The target is prefoldin subunit 4 from Prymnesiaceae, possibly a single domain of it, and the binder is a nanobody; residues are numbered sequentially along each chain.

Target sequence: MGDDDVEVRWEDQQKINTFGRLNTRMHDLEDEIKEKVSKSELLDDAANEIILADDDELIRYVFGECYFEVSKDRADELLEEQKAKVDEEVETLKKELGGINDTLTNLKKQLYARFGGNINLEE

Starting binder sequence: QVQLVESGGALVQPGGSLRLSCAASGFDFGLAEKRWYRQAPGKEREWVAGMVASDTPGSYEDSVKGRFTISRDDARNTVYLQMNSLKPEDTAVYYCNVWDDDDYWGQGTQVTVSS

Co-folded model of the target and the binder:
Amino acid sequence: MGDDDVEVRWEDQQKINTFGRLNTRMHDLEDEIKEKVSKSELLDDAANEIILADDDELIRYVFGECYFEVSKDRADELLEEQKAKVDEEVETLKKELGGINDTLTNLKKQLYARFGGNINLEE
Amino acid sequence: QVQLVESGGALVQPGGSLRLSCAASGFDFGLAEKRWYRQAPGKEREWVAGMVASDTPGSYEDSVKGRFTISRDDARNTVYLQMNSLKPEDTAVYYCNVWDDDDYWGQGTQVTVSS
């Protein structure tokens, strides 16, 4: 026990615990966003490859463990639908991430005001 | 057992106001983050606002900043969302969420903004 430490109150401990949980969630959201952005780019690449197919050619569209042979127009529709869904998911995750970052910033300010150099919340 | 119960959803005209409540039972919120989410028909559930402690500023999604205010009543173990200047695009089911080691969600309360 250090007498030169600021006294830790129950509220301080709860803020520290919440900071830790939100920091983990923030990183998980960053990783999920990165993964979904990469998926959106792959869907764009697939759509560009379909441009090269003959208009009469059936396209092998993969769904789970199965595939379907579809027309070029149908493949374009399916890719566009998937991309729109993924892009909406990315925007939703970015909104949540922004909120978590605001909360982490506020908690960090309060905890540094209480503890100064006695706490390190930087990564 | 933990329960979160939202209330206060209603039909209102554009420009109107509502106050949503989320009461917890079997659980003390503590300083876990309290959050409001909303889900419009056919859309993903999206974050709206969050708050940890009453002395910490609330966080808000850009489209609701200046119109919505999150607050809490620790004695009643309740979190609120004051919604002003409501717009048709605010129409959604609003959900209370508390995130701790587990996610706790309420059942939702319907807000409809229509003339």
């Amino acid at each position: 026990m250090g007498d030169d430490d600021v006294e830790v109150r129950w509220e301080d401990q709860q803020k520290i615990n919440t900071f830790g949980r939100l920091n983990t969630r923030m990183h998980d959201l960053e990783d999920e966003i990165k993964e979904k952005v990469s998926k959106s780019e792959l869907l764009d690449d697939a759509a560009n490859e379909i441009i090269l197919a003959d208009d009469d050619e059936l396209i092998r569209y993969v769904f789970g463990e199965c595939y379907f042979e579809v027309s070029k127009d149908r493949a374009d529709e399916l890719l566009e639908e998937q991309k729109a869904k993924v892009d909406e998911e990315v925007e939703t995750l970015k909104k949540e991430l922004g909120g978590i970052n605001d909360t982490l910033t506020n908690l960090k300010k309060q905890l540094y005001a209480r503890f100064g150099g006695n706490i390190n919340l930087e990564e | 057992q933990v329960q979160l119960v939202e209330s206060g959803g209603a039909l209102v005209q554009p420009g109107g106001s509502l106050r949503l409540s989320c009461a917890a039972s079997g659980f003390d919120f503590g300083l876990a983050e309290k959050r409001w989410y909303r889900q419009a028909p056919g859309k993903e559930r999206e974050w709206v606002a969050g708050m940890v402690a009453s002395d910490t500023p609330g966080s808000y999604e850009d489209s609701v900043k200046g119109r919505f205010t999150i607050s809490r009543d620790d004695a009643r173990n309740t979190v609120y969302l004051q919604m002003n200047s409501l717009k048709p695009e605010d129409t959604a089911v609003y959900y209370c969420n508390v995130w701790d080691d587990d996610d706790y969600w309420g059942q939702g309360t319907q807000v409809t903004v229509s003339s």

Every structure and every binding effect described here was predicted by computer, and none was measured.

Step 1: D55->G

The first mutation replaced D55, in the binder's CDR2, with glycine. It was computed to be strongly unfavorable, so the starting design remained the incumbent. In the model, D55 formed a salt bridge with the target's K15, and its backbone hydrogen-bonded to the target's Q110. The glycine variant gave no pose reliable enough to read contacts from. Glycine has no side chain and no charge to offer K15, which may explain the loss.

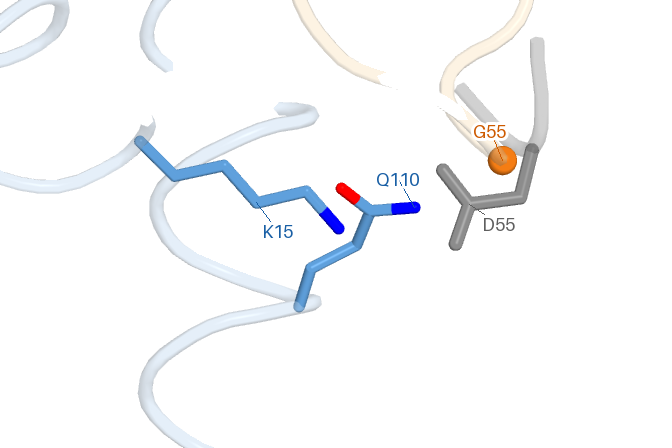
The D55->G mutation near target residues K15 and Q110, with the variant laid onto the earlier design's pose; the old side chain is gray, the new one orange and the target's residues blue. In every panel, a dashed line is a polar contact in that particular model; only those that persist from model to model count as bonds in the text.

Step 2: D28->P

Next, D28 in the binder's CDR1 was changed to proline. This mutation was computed to be favorable, and the P28 design became the incumbent. Neither the aspartate nor the proline held a steady contact with the target, so the modelled interface does not explain the gain.

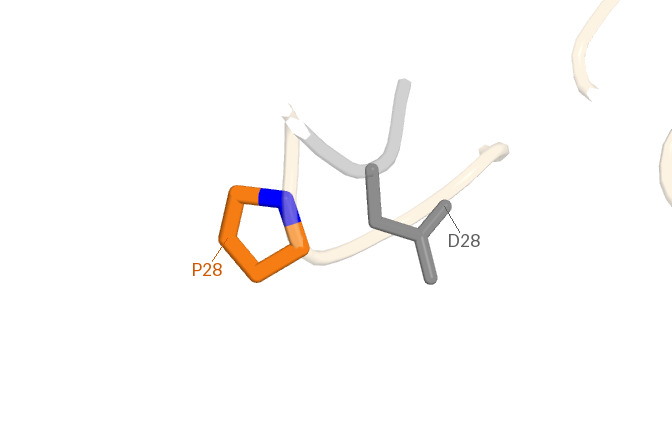
The D28->P mutation, with no target residue close enough to be drawn.

Step 3: F29->S

The neighboring CDR1 residue, F29, was then replaced with serine. The change was computed to be neutral, and the incumbent stayed in place. F29 had packed against the target's W10, one aromatic ring near another, whereas S29 made no steady contact. Elsewhere, the binder's V52 picked up packing against the target's T103. The contact with W10 seems to have contributed little to predicted binding.

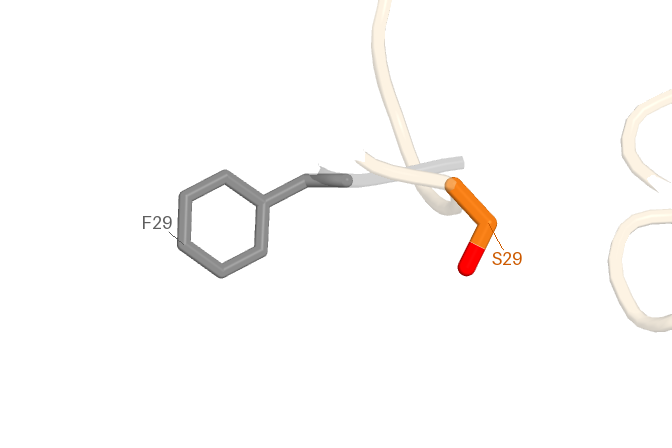
The F29->S mutation, with the old binder laid onto the new pose and no target residue close enough to be drawn.

Step 4: E33->Y

Here E33, also in CDR1, became tyrosine. The mutation was computed to be strongly favorable, and the Y33 design became the incumbent. E33 had made only faint contact with the target's T18, L22 and T103. Y33 packed firmly against L22, I100 and T103. An aromatic ring probably suits the greasy side chains of L22 and I100 better than a charged carboxylate does.

Other contacts shifted too. The binder's L31 now packed on the target's K15 and made a backbone hydrogen bond to T18, and D101 packed on R21. The binder's R35 no longer sat close to the like-charged R25, while Y37 lost its hydrogen bond to E96.

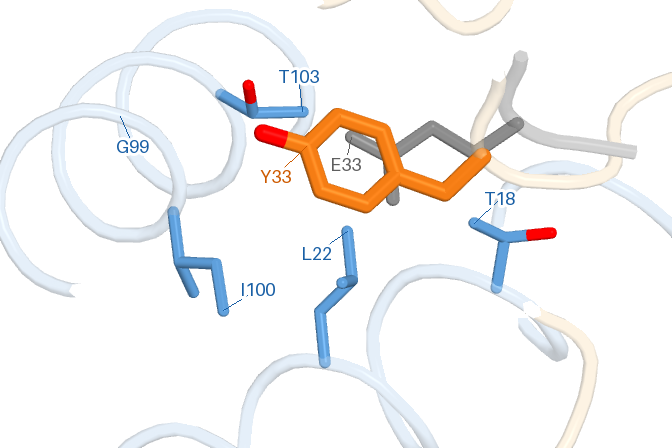
The E33->Y mutation beside target residues T18, L22, G99, I100 and T103.

Step 5: D100->L

This step changed D100, in the binder's CDR3, to leucine. It was computed to be strongly unfavorable, and the incumbent was kept. D100 had formed a salt bridge with the target's R21; L100 only grazed that residue. An uncharged side chain cannot pair with arginine, which is a likely part of the cost. The damage reached further, however: L31 gave up its packing on K15 and its backbone hydrogen bond to T18, though it gained packing on W10, and V52 lost its packing on L107.

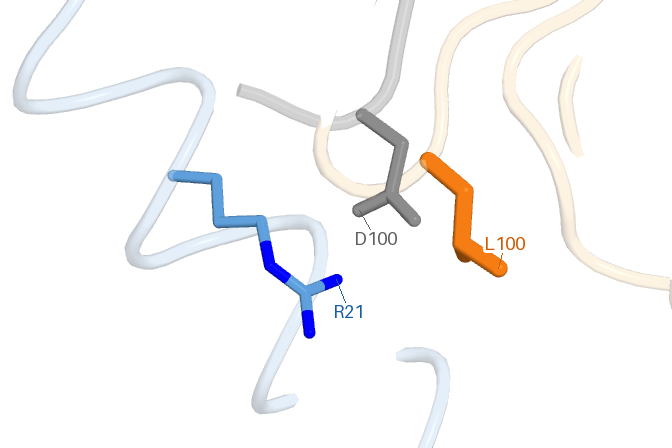
The D100->L mutation beside target residue R21.

Step 6: W99->L

The adjacent CDR3 residue, W99, was likewise mutated to leucine. The result was computed to be favorable, and the L99 design became the incumbent. W99 had packed against the target's R21, L22 and R25, while the smaller L99 packed against R25 alone. The binder's D101 also lost its packing on R21. Fewer contacts accompanied a better prediction, so the contacts do not account for this gain.

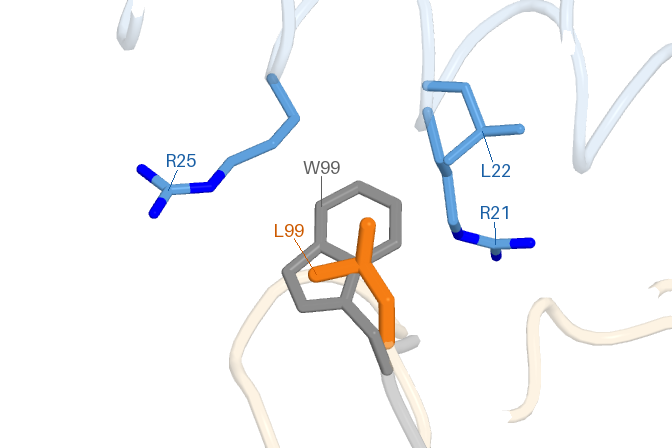
The W99->L mutation beside target residues R21, L22 and R25.

Step 7: P57->S

In CDR2, P57 was replaced with serine. The mutation was computed to be strongly unfavorable, leaving the incumbent unchanged. P57 had packed against the target's N106. For S57 the model settled on no trustworthy pose, so its contacts cannot be compared. Serine is smaller and more polar, and may offer too little surface for packing here.

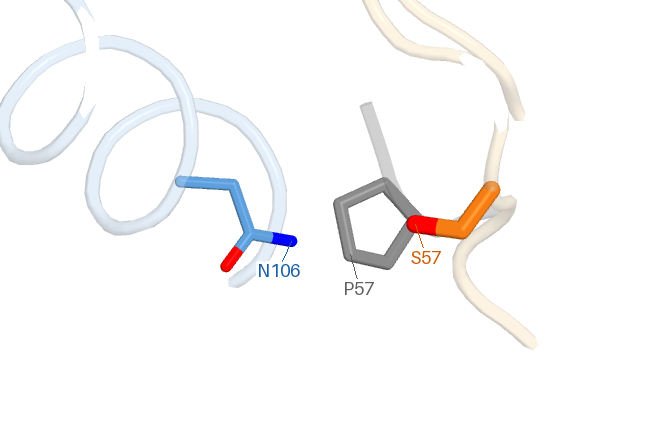
The P57->S mutation near target residue N106, with the variant laid onto the earlier design's pose.

Step 8: Y33->W

Position 33 in CDR1 was revisited, with tryptophan in place of tyrosine. This was computed to be strongly unfavorable, and Y33 was retained. Y33 had packed on the target's L22, I100 and T103 and hydrogen-bonded to T103. W33 still packed on L22 and I100 but lost both contacts with T103. Both side chains are aromatic, so aromaticity alone was not enough; the larger tryptophan may simply fit this spot less well.

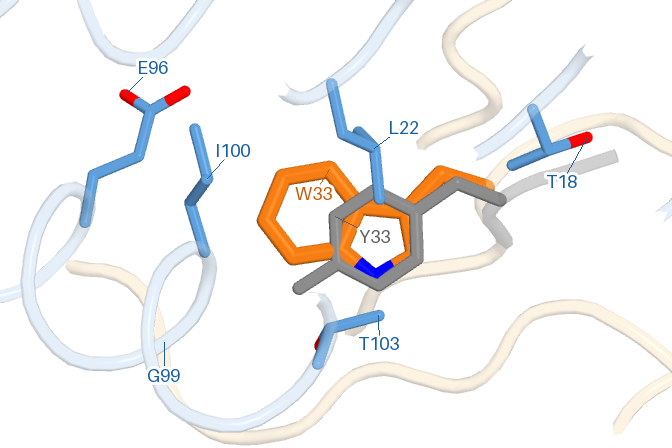
The Y33->W mutation among target residues T18, L22, E96, G99, I100 and T103.

Step 9: R35->Q

R35, another CDR1 residue, was changed to glutamine. The mutation was computed to be strongly unfavorable, so the incumbent held. R35 had formed a salt bridge with the target's E96, whereas Q35 made only slight contact with T18 and R21. Glutamine carries no charge to pair with E96, a probable reason for the loss. The binder also adopted a different pose, so the two sets of contacts do not correspond one to one.

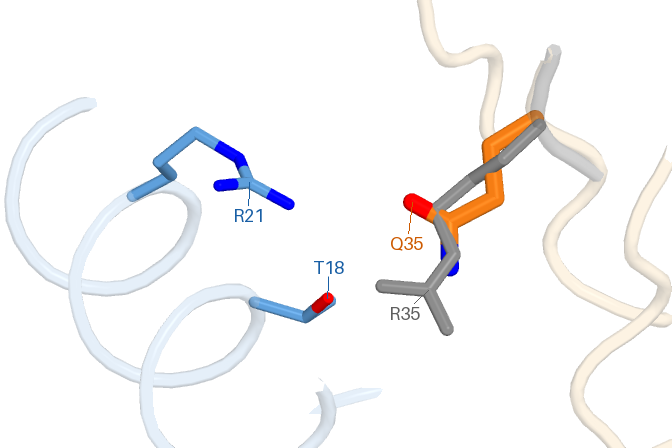
The R35->Q mutation near target residues T18 and R21, with the old binder laid onto the new pose.

Step 10: A53->S

In CDR2, A53 was mutated to serine. The outcome was computed to be neutral, and the incumbent carried forward. Both side chains are small, and each only brushed the target's K15. With so little contact before or after, a small effect is unsurprising.

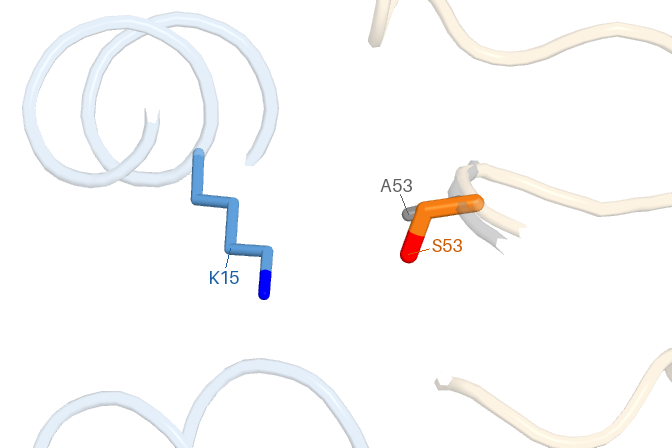
The A53->S mutation beside target residue K15.

Step 11: L31->N

L31, in CDR1, was replaced with asparagine. The switch was computed to be neutral, and L31 was kept. L31 had packed on the target's E11, Q14 and K15, with a backbone hydrogen bond to T18. N31 kept the backbone bond and the packing on Q14 and K15, and its side chain hydrogen-bonded to the backbone of E11. Polar contact may have made up for lost greasy packing. Nearby, Y33 lost its hydrogen bond to T103 without a net penalty, and D55 bonded to Q110 through its side chain instead of its backbone.

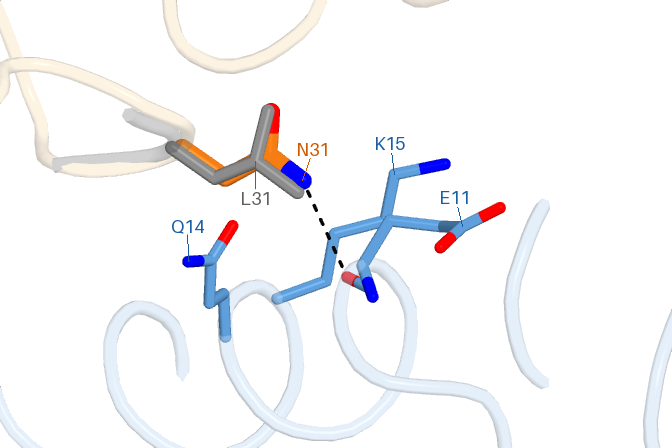
The L31->N mutation beside target residues E11, Q14 and K15.

Step 12: D100->L

The D100 mutation to leucine was tried again, now in a binder carrying L99 instead of W99. This time it was computed to be neutral, and the incumbent remained. As before, the salt bridge with the target's R21 gave way to a faint touch. Yet the binder's D101 kept a salt bridge with R21, and D103 gained one with R25. These remaining acidic partners may have cushioned the loss. Y33 again lost its hydrogen bond to T103.

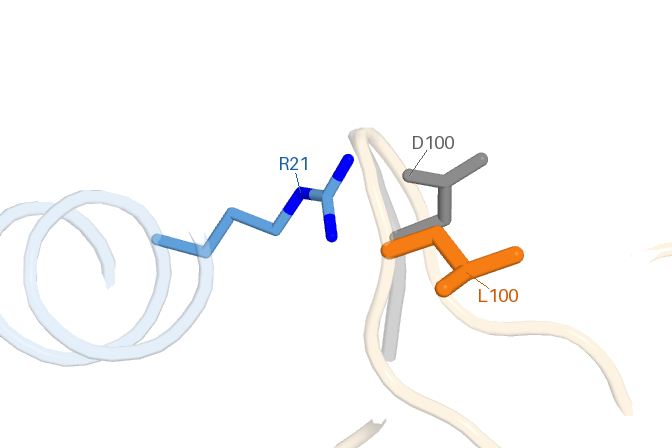
The D100->L mutation beside target residue R21, in the binder carrying L99.

Step 13: L99->Y

Position 99 in CDR3 was next changed from leucine to tyrosine. The mutation was computed to be neutral, and L99 stayed. L99 packed on the target's R25 alone; Y99 packed on R21, L22 and R25, the same three residues W99 had reached. The binder's E44 also moved out of close range of the like-charged E88. Wider contact at position 99 evidently did not bring a better prediction.

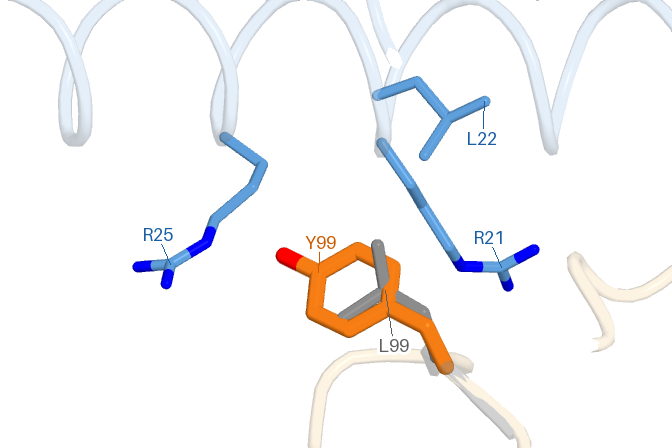
The L99->Y mutation beside target residues R21, L22 and R25.

Step 14: A32->T

A32 in CDR1 was mutated to threonine. It was computed to be neutral, with no change of incumbent. Alanine and threonine alike made only marginal contact with the target's T18, so the added bulk and hydroxyl group appear to have found little to work with.

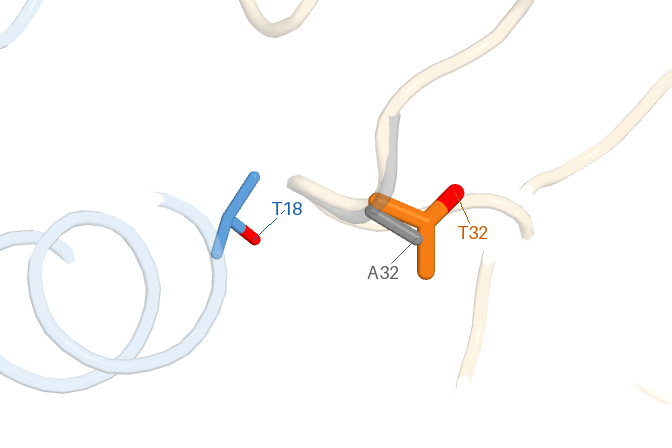
The A32->T mutation beside target residue T18.

Step 15: D55->W

D55 in CDR2 was tested again, this time as tryptophan. The mutation was computed to be strongly unfavorable, and D55 was retained. W55 packed on the target's E11, Q14, K15 and T18, hydrogen-bonded to E11 and preserved the backbone hydrogen bond to Q110. What it lacked was the salt bridge with K15. The missing negative charge is a plausible reason, since extensive new packing did not compensate. V52 also lost its packing on L107.

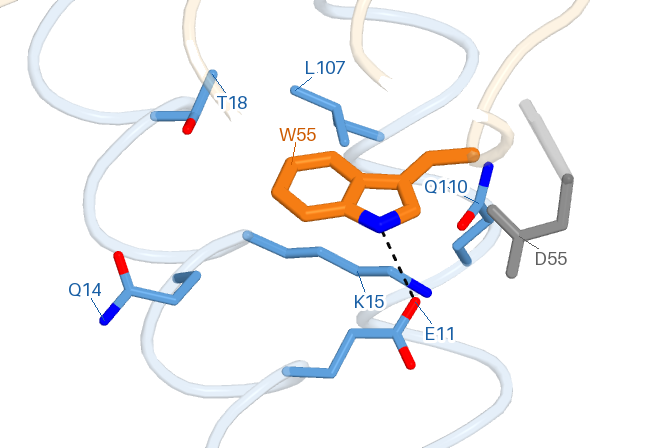
The D55->W mutation among target residues E11, Q14, K15, T18, L107 and Q110.

Step 16: L31->F

L31 in CDR1 was changed to phenylalanine. This was computed to be neutral, and the incumbent was not replaced. F31 kept every contact of L31, including the backbone hydrogen bond to T18, and added packing on the target's W10. The binder's E44 gained a salt bridge with K85. The larger aromatic side chain was accommodated, but its extra contact seems to have been worth little.

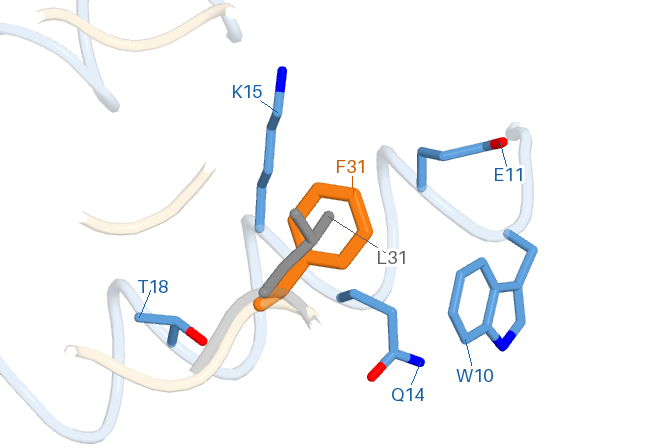
The L31->F mutation beside target residues W10, E11, Q14, K15 and T18.

Step 17: D101->G

In CDR3, D101 was mutated to glycine. The change was computed to be neutral, and the incumbent stood. D101 had formed a salt bridge with the target's R21, which G101 merely grazed. D100 still paired with R21, and D103 gained a salt bridge with R25, so the remaining acids may have covered for the missing charge.

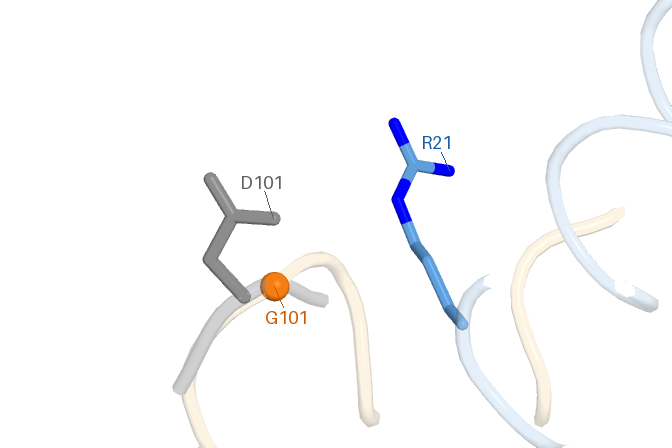
The D101->G mutation beside target residue R21.

The overall best design was therefore the one reached at step 6, carrying D28->P, E33->Y and W99->L. Together, these mutations were computed to be strongly favorable relative to the start.

Final binder sequence: QVQLVESGGALVQPGGSLRLSCAASGFPFGLAYKRWYRQAPGKEREWVAGMVASDTPGSYEDSVKGRFTISRDDARNTVYLQMNSLKPEDTAVYYCNVLDDDDYWGQGTQVTVSS

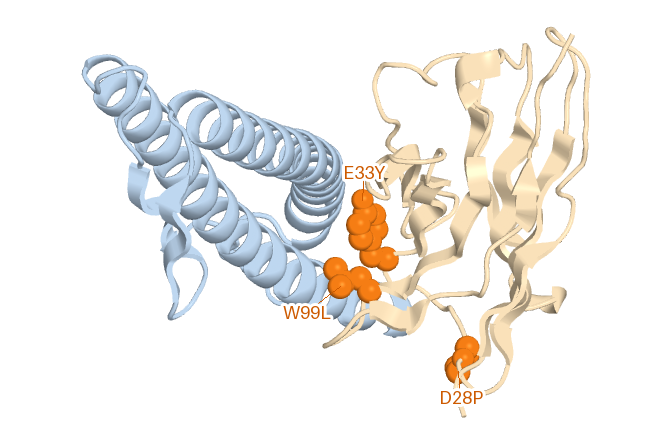
The whole final complex, with the target pale blue, the binder pale orange and the side chains that differ from the start shown as orange spheres.

What this target wants from a binder

The predictions favor a binder that matches charge with charge on the target's helices and places one well-sized aromatic among them. At position 33, tyrosine is preferred against L22, I100 and T103; glutamate and the larger tryptophan both fared worse. Position 35 calls for a positive side chain facing E96, and position 55 for a negative one facing K15. Neither glycine nor tryptophan could stand in for D55. Proline is favored at position 57, against N106.

Near R21 and R25, acidic side chains in CDR3 look useful but partly interchangeable. Losing D100 was costly beside W99 and neutral beside L99, where losing D101 was also neutral; removing both together was not tested. At position 99 itself, leucine was preferred to tryptophan and tyrosine matched it, so broader packing there is not a goal in itself.

Position 31 accepts leucine, asparagine or phenylalanine, all of which kept the backbone hydrogen bond to T18. Positions 29, 32 and 53 tolerated their single substitutions, and proline helped at position 28 for reasons the contacts do not show. The framework's E46, modelled in a salt bridge with K95, fits the same charge pattern but was never varied. The main things to avoid are stripping the charge from positions 35 and 55, and trading a specific pairing for sheer contact area.